Biochemist: The target is the peptidase C3 domain of the human rhinovirus 1A genome polyprotein.

Target sequence: GPEEEFGRSILKNNTCVITTGNGKFTGLGIHDRILIIPTHADPGREVQVNGVHTKVLDSYDLYNRDGVKLEITVIQLDRNEKFRDIRKYIPETEDDYPECNLALSANQDEPTIIKVGDVVSYGNILLSGNQTARMLKYNYPTKSGYCGGVLYKIGQILGIHVGGNGRDGFSAMLLRSYF

Starting minibinder: MSEEDKVYLVGKDENGNLIVAPVPKVEVDPDYFKSFDKPKREEIIKRVEENEKKDKKAKKKGLSKFKYN

Predicted structure:
């Protein structure tokens, strides 16, 4: 249906597999050569984008005004094809969302969409020992390899997956004002 | 957007020092960074560094319920 079609369009046109020194992650390209990844991916000056070595021209980690990390890193790539501009799908304000999906490119046999259920704004957590703000929580047993996965509903791109505890998963919230 | 909702992009210069940028630049005027209040940039960097110290203490105490995955 339309919601799966939206997710497949994102997977096809706006996700990639990013390889850093810390492994393989789903990356979300939002416009131009701008890619969003979890901060713990920790890119160096070069990454692989779908297996192709690519220079990282700029890298910025996002923080709130209190200096608390958001677990979102924005990188500008040197030479990939420009991404379709999807910033219009990123919400302007935080909210709770019923019946969301997680779209995964990395660490899967093929691009995969998972129904993760209802999502709530959760606030701050300690994620692998790091205080992290503006989490979205879903009651789904997420697992290793999901980081960077795109949390979405039809017409809305809500977050990127960053962690969990085997019972609950968390995304870093995306808001339009970031971009 | 209220000041409370503002986010900051933090990168590193060639010497490894933290620098603060606005949203990612694409086709931005070279003087763009001169428009930012310098004390706010220094304050944000200090807050980031303070939180890094807190995170190190939390890691030593093993206080994290959630893992990167």
């Amino acid at each position: 249906g339309p919601e799966e079609e939206f997710g497949r369009s994102i997977l096809k046109n706006n996700t990639c597999v990013i390889t850093t020194g810390n492994g393989k992650f789903t990356g979300l390209g939002i416009h131009d050569r701008i890619l969003i990844i979890p901060t713990h991916a920790d890119p160096g000056r070069e990454v692989q984008v779908n297996g192709v070595h690519t220079k990282v021209l700029d890298s910025y980690d996002l923080y709130n005004r209190d200096g608390v990390k958001l677990e979102i890193t924005v990188i500008q790539l040197d030479r990939n094809e420009k991404f379709r501009d999807i910033r219009k799908y990123i919400p302007e304000t935080e909210d709770d969302y019923p019946e969301c999906n997680l779209a995964l490119s990395a660490n899967q046999d093929e691009p995969t969409i998972i129904k993760v259920g209802d999502v709530v704004s959760y606030g701050n957590i300690l994620l692998s020992g790091n205080q992290t703000a503006r989490m979205l929580k879903y009651n789904y047993p997420t697992k290793s390899g999901y980081c960077g996965g795109v949390l979405y509903k039809i017409g809305q791109i809500l977050g990127i997956h960053v962690g969990g505890n085997g019972r609950d998963g968390f995304s870093a919230m995306l808001l339009r004002s970031y971009f | 957007m209220s000041e409370e909702d503002k986010v900051y992009l933090v990168g590193k210069d060639e010497n490894g020092n933290l620098i603060v940028a606005p949203v990612p630049k694409v086709e931005v005027d070279p003087d763009y960074f001169k428009s930012f209040d310098k004390p706010k940039r220094e304050e944000i960097i200090k807050r980031v560094e303070e939180n890094e110290k807190k995170d190190k203490k939390a890691k030593k105490k093993g206080l994290s319920k959630f893992k990167y995955n």

All structures and changes in binding discussed here are computed, not measured.

What does the binder mutation F66Y do?

Structural biologist: F66 rests against target I125, G164, N165 and F170. The modelled interface is about as good as before, so the starting design remains the incumbent. Tyrosine keeps those contacts and adds target L127, without evident benefit.

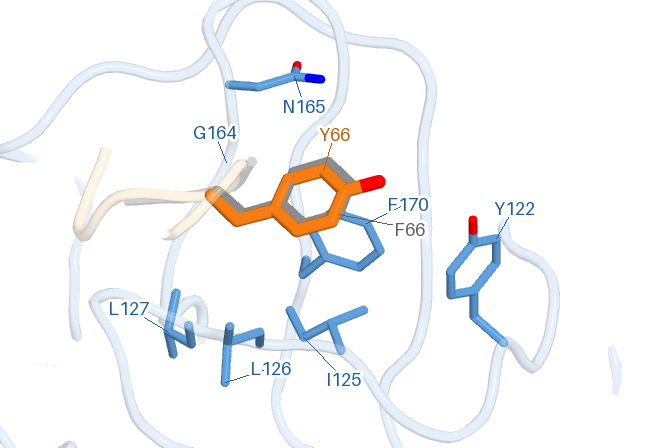
F66Y, with the old side chain gray, the new one orange and target residues, including I125 and F170, blue. Only one of the repeated predictions is pictured each time, with dashes for its possible hydrogen bonds; a bond that most other predictions lack is treated as absent in the text.

Biochemist: And V26E+F66Y?

Structural biologist: Binder V26 touches target I34. This variant is far less likely to bind, by the model, and has no reliable placement. Since F66Y alone is neutral, glutamate probably suits this version of the loop poorly, putting charge beside a hydrophobic residue.

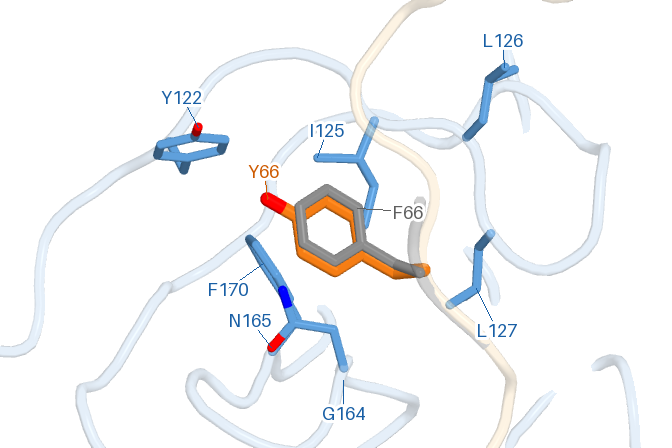
F66Y near target I125, N165 and F170.

Biochemist: What about F66T+Y68F?

Structural biologist: Binder Y68, on F66's strand, contacts target H40, E71, L127 and S128 and hydrogen-bonds to N130. Predicted binding is essentially unchanged, and the incumbent stays. F68 loses E71 and N130, and T66 loses target N165, but the surviving ring at 68 and backbone bonds may suffice.

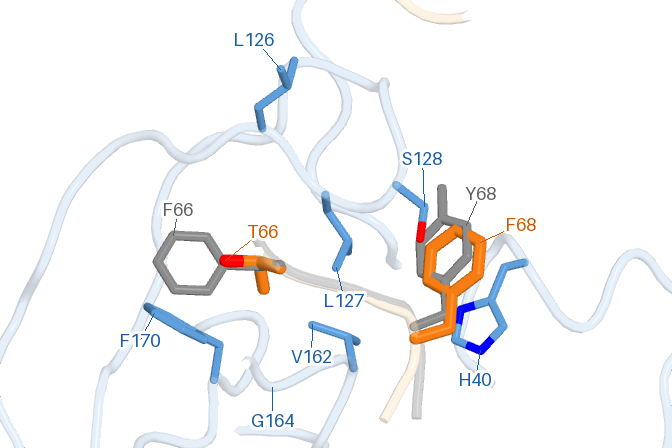
F66T+Y68F near target H40, S128 and F170.

Biochemist: How does V7I+D55H fare?

Structural biologist: V7 lies against target L70 and Y178, while D55 meets target N130 and bonds to Q131's backbone. The modelled interface deteriorates. With no dependable pose, crowding by either larger side chain is only a guess.

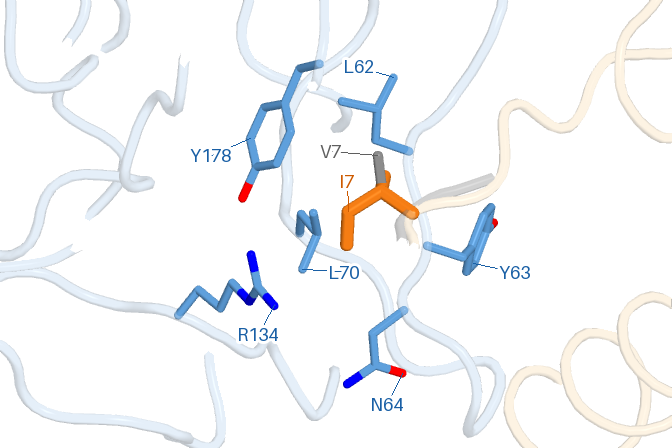
V7I near target L62, L70 and Y178.

Biochemist: And V48I+D55N+F66V+N69S?

Structural biologist: Of the new positions, V48 touches target Y63 and G67, and terminal N69 bonds to target G145, Y146, C147, H161 and G164. This variant is probably less likely to bind, by the model. S69 loses the backbone bonds to Y146 and C147, and N55 only grazes the target; either could matter.

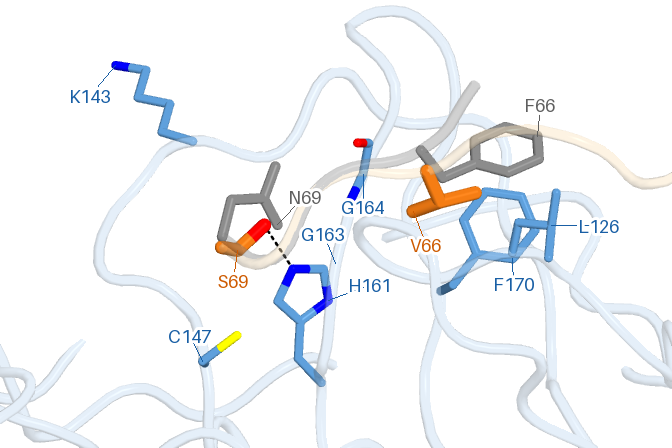
F66V+N69S near target C147, H161 and F170.

Biochemist: What happens with V20A+F66Y?

Structural biologist: V20, on the binder's second strand, has no lasting target contact. The modelled interface improves greatly, making this the incumbent. Y66 keeps F66's contacts, binder K6 gains a backbone bond to target R65, and binder V23 reaches target Y178. As F66Y alone is neutral, V20A appears to make the difference, at least alongside it. Alanine makes no steady contact either, so it may act through the binder's own packing.

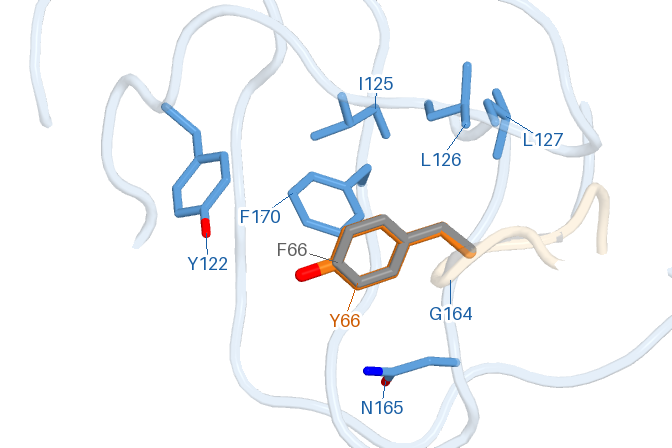
F66Y near target I125, G164 and F170.

Biochemist: From there, what about V23A+K25F?

Structural biologist: In this binder loop, V23 touches target Y178 and K25 has no regular partner. The variant is more likely to bind, by the model, and becomes the incumbent. A23 retains Y178, while F25 settles against target I34, Y60 and V74. Covering that hydrophobic patch plausibly helps, though neither mutation is tested alone.

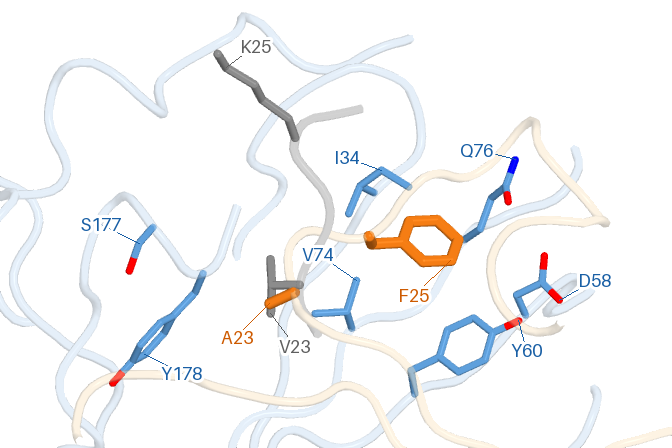
V23A+K25F near target I34, Y60, V74 and Y178, with the old binder overlaid on the new pose.

Biochemist: And V48I+Y68K?

Structural biologist: V48 meets target Y63 and G67; Y68 meets target H40, L127, S128 and N130. The modelled interface deteriorates. I48 keeps its partners, but K68 retains only H40, suggesting that a flexible, charged chain replaces the ring poorly.

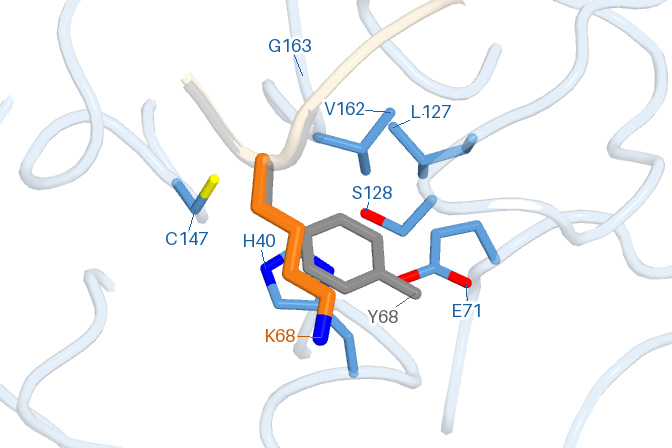
Y68K near target H40, L127 and S128.

Biochemist: What does M1S+F33V+R47W+N69Q do?

Structural biologist: On the target, M1 touches S177, F33 touches Y60, R47 engages R65 and D66, and N69 now bonds to T142, H161 and G164. By the model, binding becomes less likely. Q69 gains backbone bonds, but S1 loses S177 and W47 loses the bond to R65's backbone. Those losses may outweigh the gains.

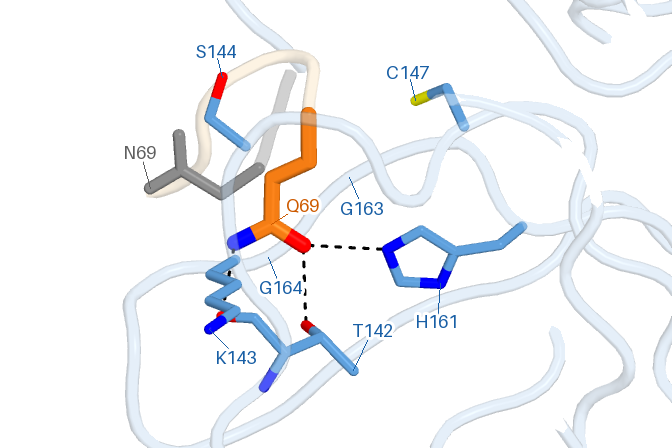
N69Q near target T142, C147 and H161.

Biochemist: And V10N+I44M+D55Y+Y66H?

Structural biologist: V10 and Y66 pair with the target backbone at D61 and S128, while I44 and D55 touch target R65 and N130. The modelled interface deteriorates sharply. No trustworthy pose emerges, so contacts cannot identify the cause.

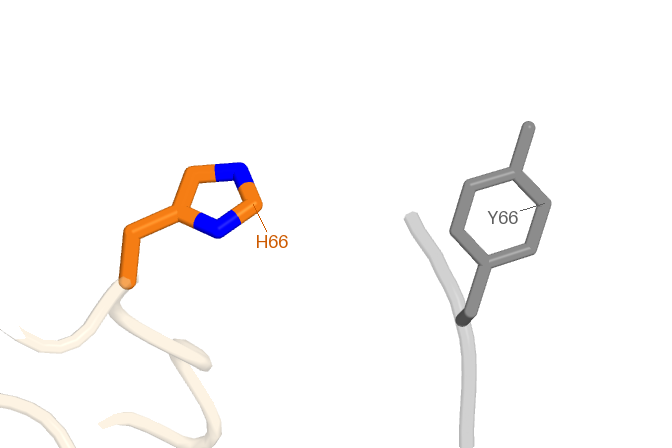
Y66H, with the old binder overlaid on the new pose and no target residue close enough to draw.

Biochemist: What about D29T?

Structural biologist: This binder loop residue has no steady target partner. The modelled interface holds level, and the incumbent stays. Threonine finds no partner either, which may explain the indifference.

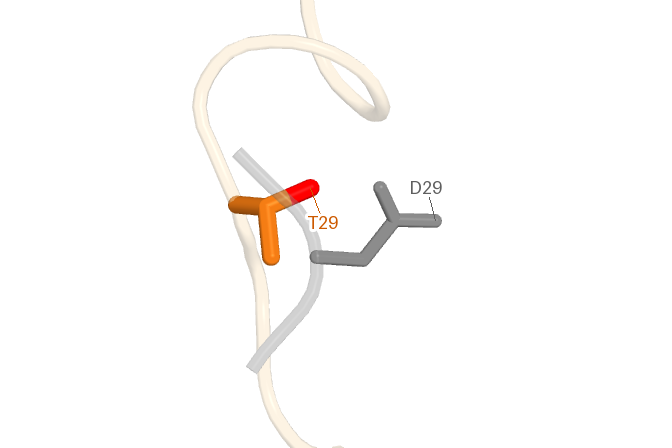
D29T, with no target residue close enough to draw.

Biochemist: How does Y66T+Y68K fare?

Structural biologist: Y66 lies by target I125, G164, N165 and F170, and Y68 by target H40, L127 and S128. The modelled interface probably deteriorates. T66 loses N165, and K68 again keeps only H40. Threonine is tolerated in an earlier variant, so lysine is the likelier cause.

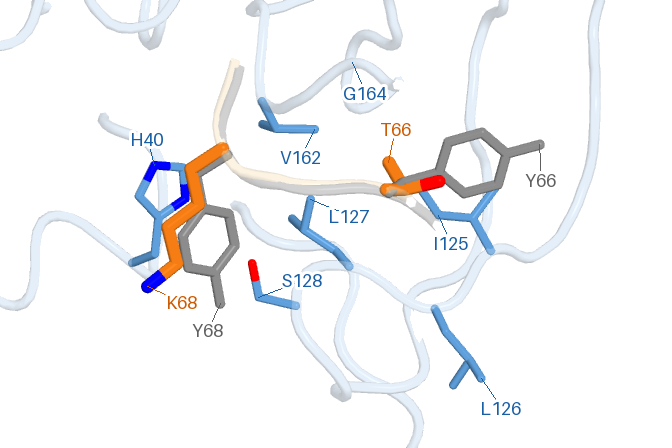
Y66T+Y68K near target H40, I125 and S128.

Biochemist: And E27K+V48I+S64K+Y66A?

Structural biologist: Of the new positions, E27 bonds to target Q76 near the like-charged D32, and S64 bonds to the target backbone at L126, S128 and G129. The variant is less likely to bind, by the model. K64 gains a salt bridge to target D168 but loses S128 and G129, while A66 loses target I125 and N165. A looser fit here may be responsible.

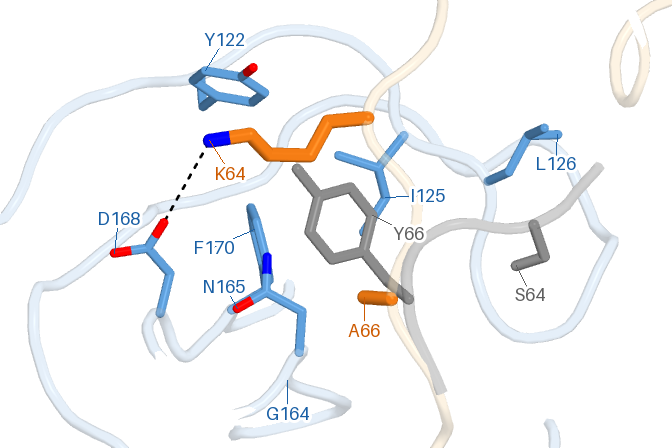
S64K+Y66A near target Y122, D168 and F170.

Biochemist: What happens with Y66A+Y68K?

Structural biologist: These replace the rings lying against target I125 and L127, respectively. The modelled interface deteriorates. A66 still pairs with the target backbone, but both ring contacts disappear, suggesting that backbone pairing cannot make up for lost packing.

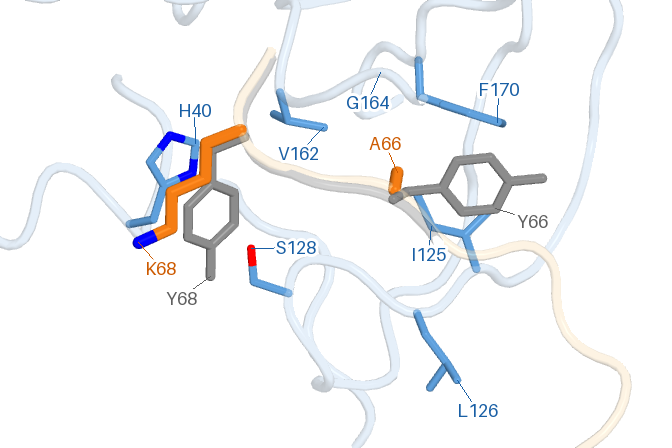
Y66A+Y68K near target H40, I125 and F170.

Biochemist: And V26E+V28A+D29T+K34A?

Structural biologist: None of these residues consistently touches the target in the incumbent. The modelled interface improves, and this variant takes over. E26 forms a salt bridge with target R87 and a backbone bond with target F179, while A28 brushes target Y60. Unlike in the earlier V26E variant, F25 now covers target I34, perhaps freeing glutamate to reach a positive partner. Its contribution is not isolated, however.

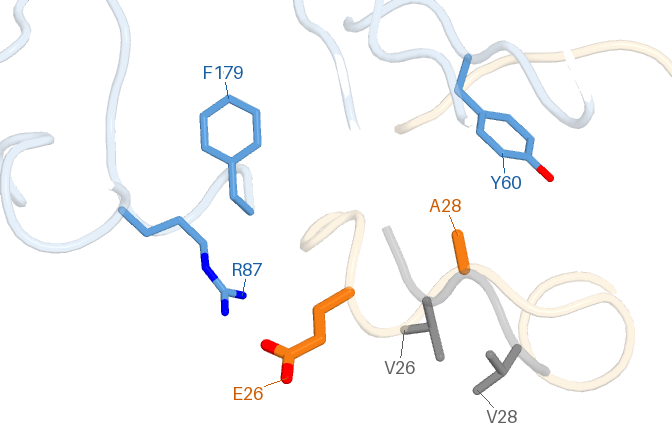
V26E+V28A near target Y60, R87 and F179, with the old binder overlaid on the new pose.

Biochemist: What does E27K do alone?

Structural biologist: In this incumbent, E27 has no persistent target contact. The variant is more likely to bind, by the model, and is kept. K27 has no such contact either, although binder N69 gains bonds to the target backbone at T142 and G145. Local contacts do not explain the improvement.

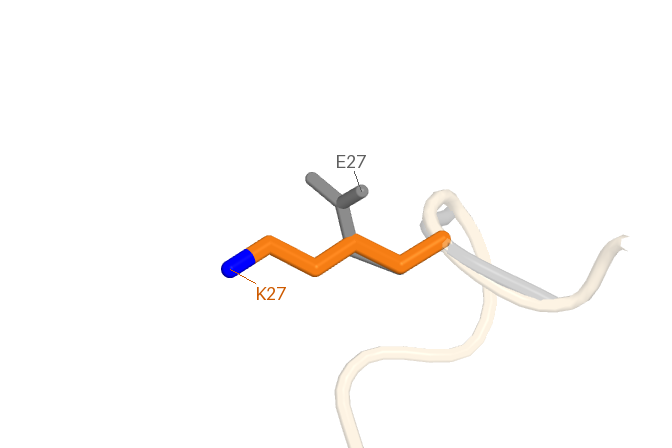
E27K, with no target residue close enough to draw.

Biochemist: Which design is best overall?

Structural biologist: This incumbent, carrying V20A+V23A+K25F+V26E+E27K+V28A+D29T+K34A+F66Y. By the model, it is far more likely to bind than the starting design, and its interface is confidently predicted.

Final sequence: MSEEDKVYLVGKDENGNLIAAPAPFEKATPDYFASFDKPKREEIIKRVEENEKKDKKAKKKGLSKYKYN

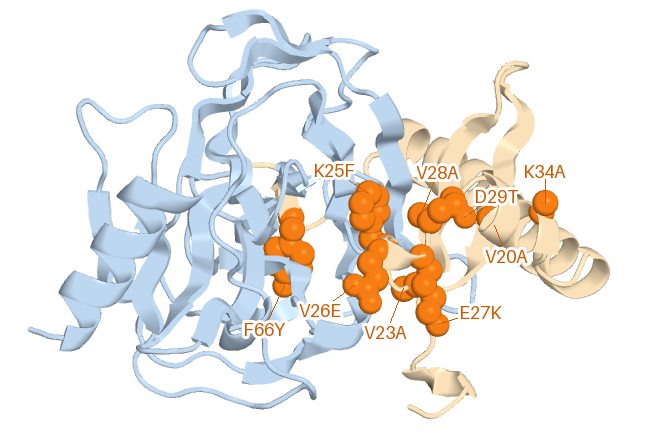
The final complex, with the target pale blue, the binder pale orange and the mutated side chains as orange spheres.

Biochemist: What does this target want from a binder?

Structural biologist: The predictions favor backbone pairing in two regions: binder Y8 and V10 with target Y63 and D61, and binder positions 66 to 69 with target S128, G164 and G145 to C147. Alongside, they favor keeping the hydrogen-bonding side chains of binder R47, D55, S64 and N69, though these are only ever changed in combinations.

Binder position 68 appears to want an aromatic ring against target H40 and L127, whereas 66 accepts phenylalanine, tyrosine or, alongside F68, threonine. The favored binder also has alanine at 20, a hydrophobic ring at 25 against target I34, Y60 and V74, glutamate at 26 facing target R87, and lysine at 27.

The predictions disfavor variants with lysine at 68, alanine at 66, or glutamate at 26 in the original loop, where that position lies against hydrophobic target I34.